The target is the ribosomal silencing factor RsfS from Bacteroidota, a protein that keeps the two ribosomal subunits from joining. The binder is a 124-residue nanobody. Every structure here comes from a model, and every effect on binding is predicted from those modelled interfaces, not measured.

Target sequence: MGKGRKESTGVTDSIVRGLLEKKGEKVALIDLRNIENRICDWFVISHAASTRLVDSLVWSVEDVVRRETGVKPCRIEGRENCIWVLLDYGDILVHIFQKPYREFYDLESLWADGRITFIDDNMEKKG

Starting nanobody: QVQLVESGGGLVQPGGSLRLSCAASGFTFRIYTMGWFRQDPGKEREFVAALNPDGGSTAYADSVKGRFTISRDNAKNTLYLQMNNPKPEDTAVYYCARRPPRADPRSPGGYDYWGQGTQVTVSS

Here is the predicted structure of the unmutated complex.
Amino acid sequence: MGKGRKESTGVTDSIVRGLLEKKGEKVALIDLRNIENRICDWFVISHAASTRLVDSLVWSVEDVVRRETGVKPCRIEGRENCIWVLLDYGDILVHIFQKPYREFYDLESLWADGRITFIDDNMEKKG
Amino acid sequence: QVQLVESGGGLVQPGGSLRLSCAASGFTFRIYTMGWFRQDPGKEREFVAALNPDGGSTAYADSVKGRFTISRDNAKNTLYLQMNNPKPEDTAVYYCARRPPRADPRSPGGYDYWGQGTQVTVSS
Repeated sequence: MGKGRKESTGVTDSIVRGLLEKKGEKVALIDLRNIENRICDWFVISHAASTRLVDSLVWSVEDVVRRETGVKPCRIEGRENCIWVLLDYGDILVHIFQKPYREFYDLESLWADGRITFIDDNMEKKG
Repeated sequence: QVQLVESGGGLVQPGGSLRLSCAASGFTFRIYTMGWFRQDPGKEREFVAALNPDGGSTAYADSVKGRFTISRDNAKNTLYLQMNNPKPEDTAVYYCARRPPRADPRSPGGYDYWGQGTQVTVSS
């Protein structure tokens, strides 16, 4: 009952959990709330090594966010090839890349005026 | 389905003004750089203007600087081109286009979706 009352940070937390549950790599949050003419409040960015792993991340995020908050994305783009998948949660835009294309598109640099936070370095430790 | 639909073209006299619109649908408009290009029959498409998603960074062809203004309304998913003081040389079909990140905003090869175009004719 209270899950749907969490603001964008609550939905953001569920997105991050969905990414980490399926081993999303280098999960980054970009806080855009203090940026003039911002297009949304948050970017959440992650990648995986293969398109199949990207698809797994997309399913996990949708599933976790829906179960914990009741929220669905209003649009999903790029799912047909899983090179760059965008999940549009309104104030939060989730970007899940196949690894080489994260570096190619480099959204972090394009939006560098935002406050960037990397989540849980455990995802980067080698097993 | 990605769609870009231009409107507002027509006949205009030199020294007048005209405002082109591009209605976007089927994608998350607000994250893309958008551009206007134009084309005369038998020629290659020519860059006119481009605008970053945040509305703060623009690029213009030298031939239109000071006369044309690109703008966008992200809430309405619409791109605009205000054409002030048009000249006969501005007569062309004008195209709205969407650019993926990091593509050169001036190069037509960096744009992945295009509208059908709207004719602008600047008379005598």

Numbering runs sequentially along each chain, not by an antibody scheme.

The site on RsfS includes a strand surface (F43, R75, E77, W84, L86, D88, L93, H95), a helical stretch (F104, Y105, L107, S109, L110, W111) and loop residues (I35, E36, N37, I39, G90, D106, D113). In the starting complex, the nanobody's CDR1 lies against the strands and I39, its CDR2 touches W111, and its CDR3 meets W84 and the segment from F104 to L107.

## Trial 1: R30W

What happens when R30W puts tryptophan into the binder's CDR1?

Prediction: The variant ranks far lower than the starting design. R30 forms a salt bridge with target D88, hydrogen-bonds to the backbone of I39 and G90, and packs against I39 and L93. Tryptophan has no charge and only one side-chain donor, so it probably cannot replace this network. The variant has no reliable pose from which to read new contacts.

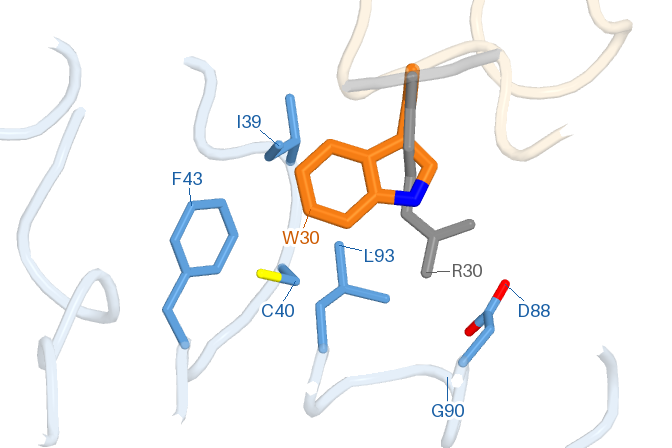
R30W overlaid on the earlier pose near target I39, D88 and G90, with the old side chain gray, the new one orange and target residues blue. Dashes in these pictures mark polar contacts in a single prediction; the text follows the consensus of the predictions, so the two can differ.

## Trial 2: R30Y

How does tyrosine, a smaller aromatic residue, fare in R30Y?

Prediction: It underperforms the starting design in silico. Again the model cannot place the binder with confidence. A hydroxyl can donate a hydrogen bond but cannot form a salt bridge with target D88, which suggests that arginine's charge and multiple donors both matter.

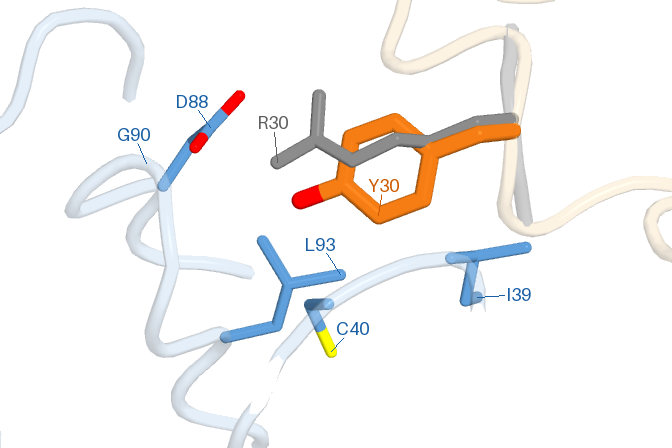
R30Y superimposed on the earlier pose, with target I39, D88, G90 and L93.

## Trial 3: R30E and R102P

What follows from combining R30E in CDR1 with R102P in CDR3?

Prediction: The pair is predicted to destabilize the complex greatly. No dependable pose emerges. Glutamate would bring a negative charge toward target D88, while proline would give up R102's salt bridge with D106 and its hydrogen bond to the F104 backbone. Either loss could be responsible.

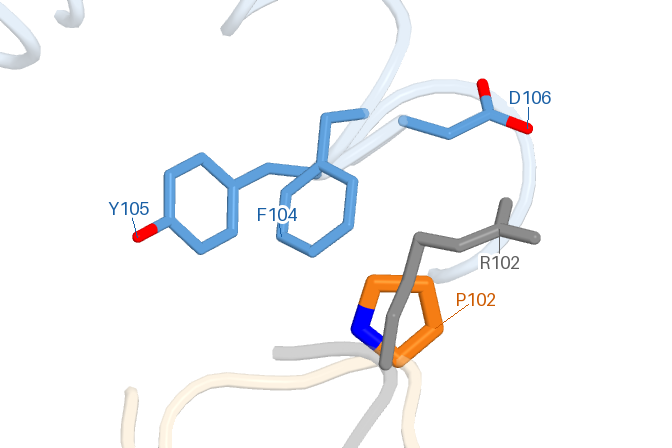
R102P laid over the earlier pose beside target F104, Y105 and D106.

## Trial 4: D54T

What does D54T do in the binder's CDR2?

Prediction: The effect is positive. D54 only grazes target N37 and W111, whereas T54 packs against W111. A neutral side chain with a methyl group plausibly suits that indole ring better than a carboxylate does. This variant becomes the best design so far.

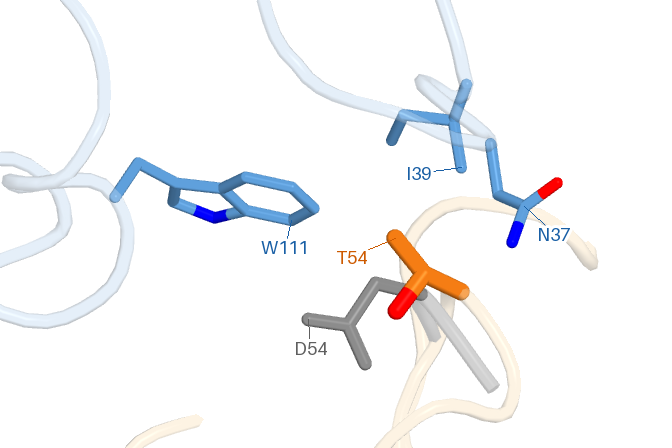
D54T with target N37, I39 and W111.

## Trial 5: I31F and N52E

How do I31F in CDR1 and N52E in CDR2 change the ranking?

Prediction: Together they rank higher than the best design so far. I31 packs against target I39 and W84. F31 keeps those partners and also reaches F43, L86, L93, H95, L107 and W111, so its ring appears to fill a largely hydrophobic pocket. Position 52 makes no lasting contact before or after. Phenylalanine is the likelier cause, although it is not tested alone. Both substitutions are carried forward.

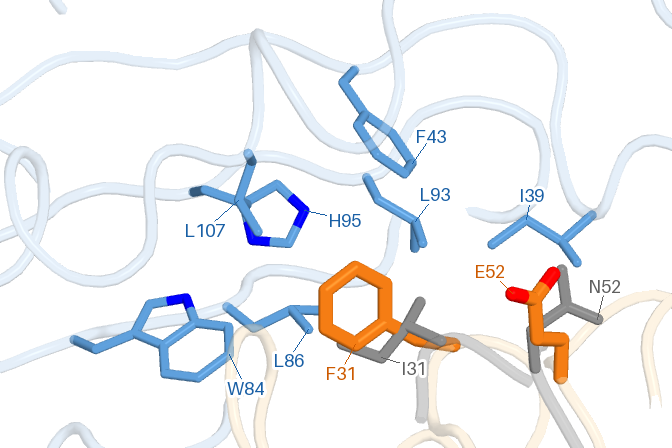
I31F and N52E, with target residues including F43, W84, L86 and H95.

## Trial 6: G26P, T28M and F31Q

What comes of changing CDR1 with G26P, T28M and F31Q?

Prediction: The predicted effect is strongly negative, and the pose becomes uncertain. G26 only brushes target R75, but proline would restrict the loop's backbone. Methionine lacks the hydroxyl with which T28 bonds to E77, and glutamine would put a polar amide into the pocket that F31 occupies. Their separate effects cannot be told apart.

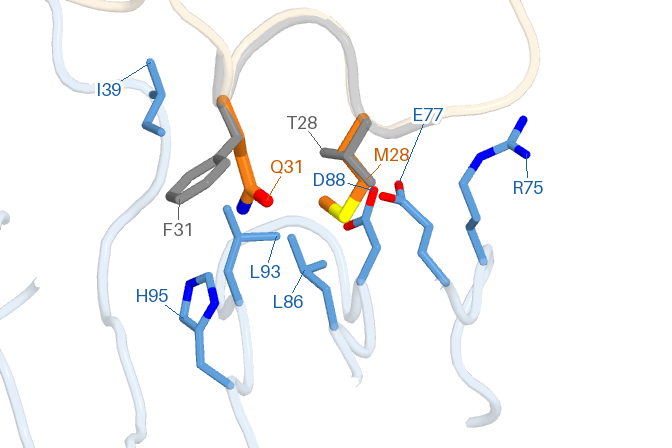
F31Q and T28M overlaid on the earlier pose, near target I39, E77, L86 and L93.

## Trial 7: G56R, T58A and S107D

How does the binder respond to G56R and T58A in CDR2, with S107D in CDR3?

Prediction: This variant outperforms the best design so far in silico. G56 has no stable contact, while R56 lightly touches target I35, E36, N37 and D113. Its positive charge may complement the acidic E36 and D113. Binder positions 58 and 107 make no steady contact in either form, so the contacts explain the gain only tentatively. All three substitutions are kept.

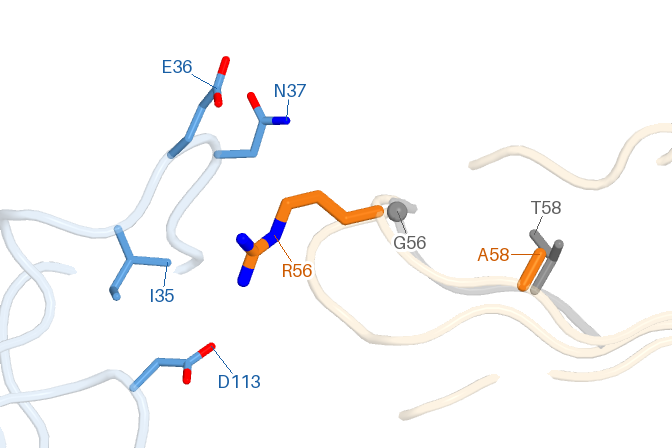
G56R and T58A, with target I35, E36, N37 and D113.

## Trial 8: F31I and R56G

What if F31I and R56G restore the starting residues at those positions?

Prediction: The design ranks far lower. I31 retains only target I39 and W84 from the pocket, and G56 no longer reaches the acidic loop residues. Elsewhere, binder R102 loses hydrogen bonds that it makes to the backbone of Y105 and D106 in the best design so far. Poorer pocket filling probably contributes, but the two reversions are not separated.

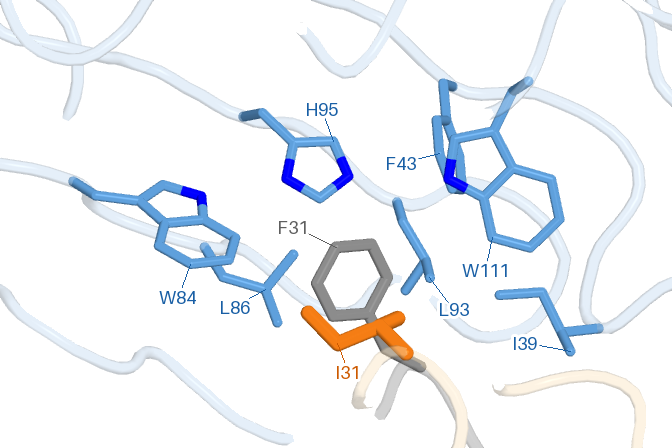
F31I among target I39, F43, W84, L86 and H95.

## Trial 9: T28L

What is the effect of T28L, which trades a CDR1 hydroxyl for a larger hydrophobic group?

Prediction: It is predicted to destabilize the complex substantially. Like T28, L28 packs against target L86 and L93 and keeps a backbone hydrogen bond to E77, but the side-chain bond to E77 is gone. Binder F31 also loses L93, and R102 exchanges its bonds to the Y105 and D106 backbone for one to F104. The small polar side chain seems to help seat the whole binder.

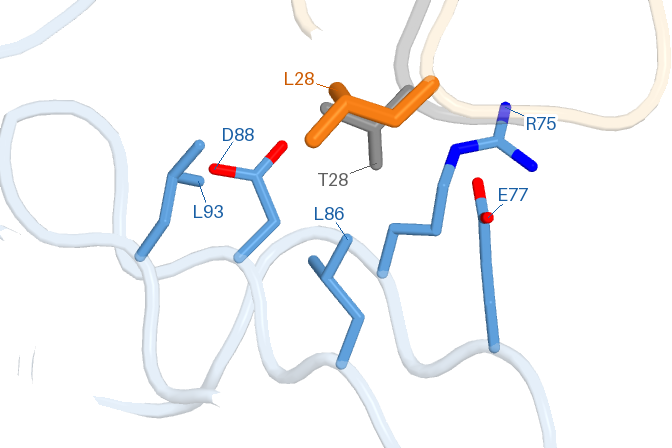
T28L beside target E77, L86 and L93.

## Trial 10: T28R

How does T28R fare, with a positive charge near target E77?

Prediction: It underperforms by a wide margin in silico. Arginine could in principle pair with E77, but no credible pose is found. It may be too long for the space where threonine bonds to E77 while resting on L86 and L93, and target R75 could repel it.

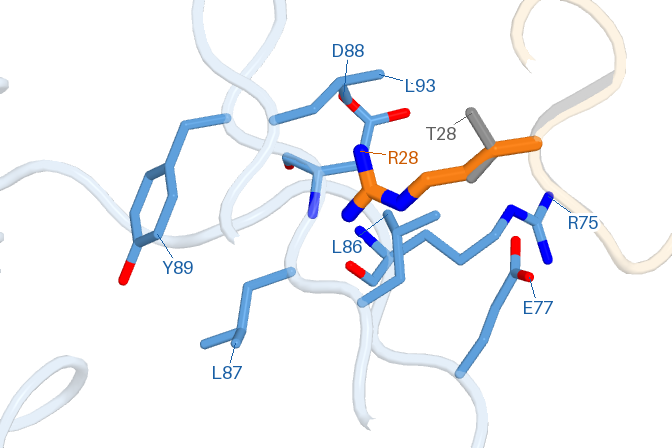
T28R superimposed on the earlier pose, with target R75, E77, L86 and D88.

## Trial 11: G26S, T28G and R30T

What do G26S, T28G and R30T do to CDR1?

Prediction: Their combined effect is strongly negative. The model gives no trustworthy placement. Glycine removes the hydroxyl that bonds to target E77, and threonine lacks the reach and charge that R30 offers D88. Both losses fit the earlier trials, while the role of S26 is unknown.

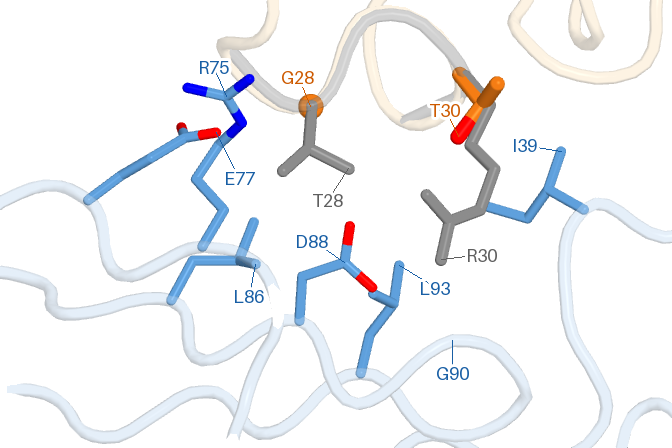
R30T and T28G laid over the earlier pose, near target I39, E77, D88 and G90.

## Trial 12: F31I, E52R and A58T

Where does F31I rank when joined by E52R and A58T in CDR2?

Prediction: Far lower than the best design so far. I31 again packs only against target I39 and W84, and binder positions 52 and 58 still have no steady partner. Binder Y32 gains W84 and T54 shifts from N37 to W111, while R102 loses its bonds to the Y105 and D106 backbone. R56 is retained this time, which strengthens the case for F31 without isolating it.

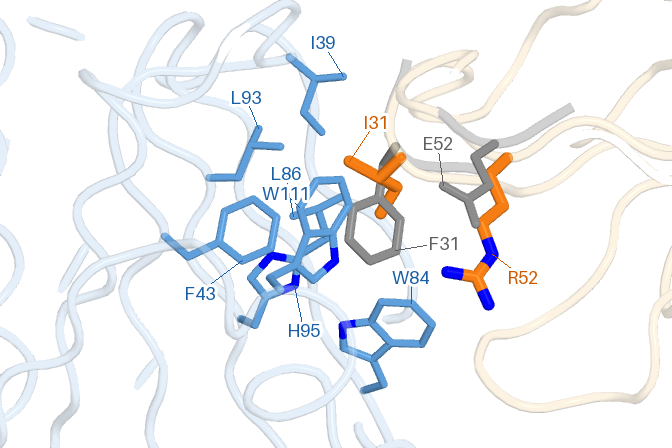
F31I and E52R, with target I39, F43, W84 and L93.

## Trial 13: R102F and D107S

What happens when R102F and D107S alter the binder's CDR3?

Prediction: The variant underperforms markedly in silico. F102 still packs against target F104 and Y105, but loses D106 and L110, including the salt bridge and backbone hydrogen bonds. Nearby, binder P100 takes over from P101 against W84 and Y105. Binder position 107 has no steady contact either way, so losing arginine's polar interactions is the more plausible cause.

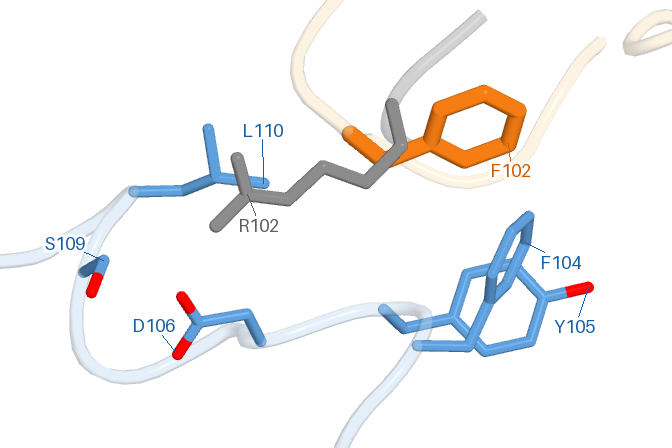
R102F with target F104, Y105, D106 and L110.

## Trial 14: R56D

What does reversing a CDR2 charge with R56D do?

Prediction: The predicted effect is negative. In place of arginine's light contacts, D56 packs against target N37 and hydrogen-bonds to it, while binder P53 loses W111. That lost packing, or repulsion from E36 and D113, may outweigh the new bond.

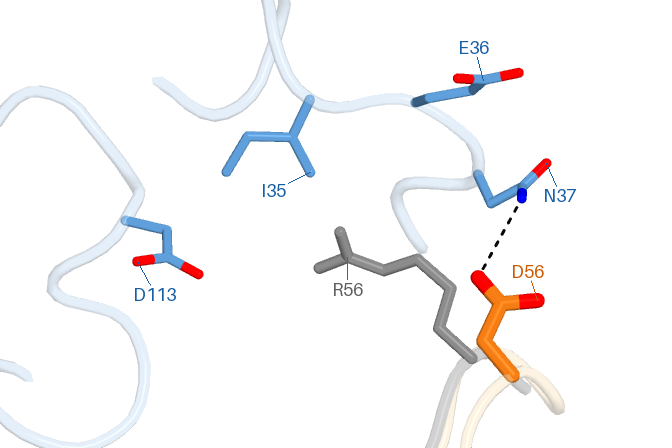
R56D near target I35, E36, N37 and D113.

## Trial 15: R56Y

How does a neutral aromatic residue fare in R56Y?

Prediction: It ranks far lower than the best design so far. Without a convincing pose, contacts cannot explain the drop. Tyrosine has no positive charge for target E36 and D113, and its rigid ring may fit this edge less readily than flexible arginine.

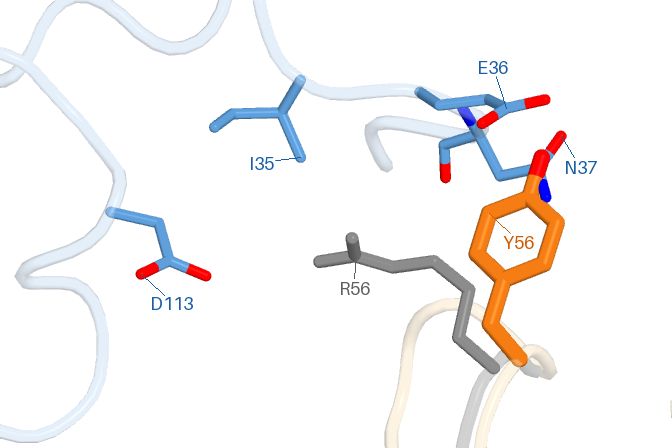
R56Y overlaid on the earlier pose, with target I35, E36, N37 and D113.

## The final design

The best design overall comes from trial 7 and carries I31F, N52E, D54T, G56R, T58A and S107D. It ranks far higher than the start, and its interface is predicted with confidence.

Final nanobody: QVQLVESGGGLVQPGGSLRLSCAASGFTFRFYTMGWFRQDPGKEREFVAALEPTGRSAAYADSVKGRFTISRDNAKNTLYLQMNNPKPEDTAVYYCARRPPRADPRDPGGYDYWGQGTQVTVSS

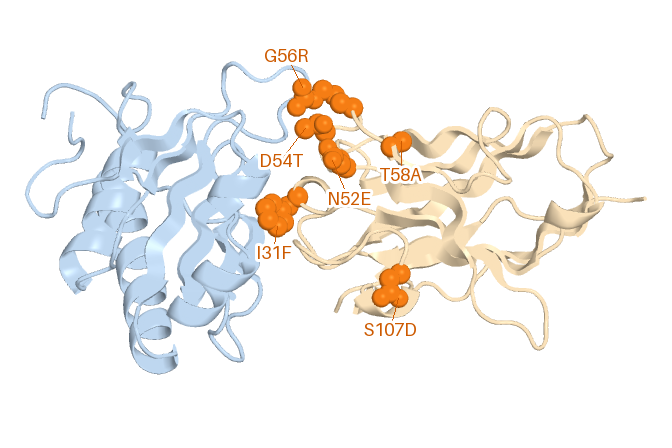
The final complex, with the target pale blue, the binder pale orange and side chains that differ from the start as orange spheres.

## What the target wants

The predictions favor an interface carried by binder positions 28, 30, 31 and 102. Position 31 suits an aromatic ring in the pocket lined by target I39, F43, W84, L86, L93, H95 and L107. Position 28 suits a small hydroxyl-bearing residue that bonds to E77. Arginines at 30 and 102 pair with D88 and D106 while also bonding to the target's backbone.

Around this core, binder P53 and P101 supply packing, threonine is preferred to aspartate at 54, and arginine to aspartate or tyrosine at 56. The contacts reveal no clear role for binder positions 52, 58 and 107.

The predictions argue against replacing the arginines with aromatic or acidic residues, enlarging position 28, or shrinking position 31. They also caution that an added hydrogen bond, as with D56, need not improve the design.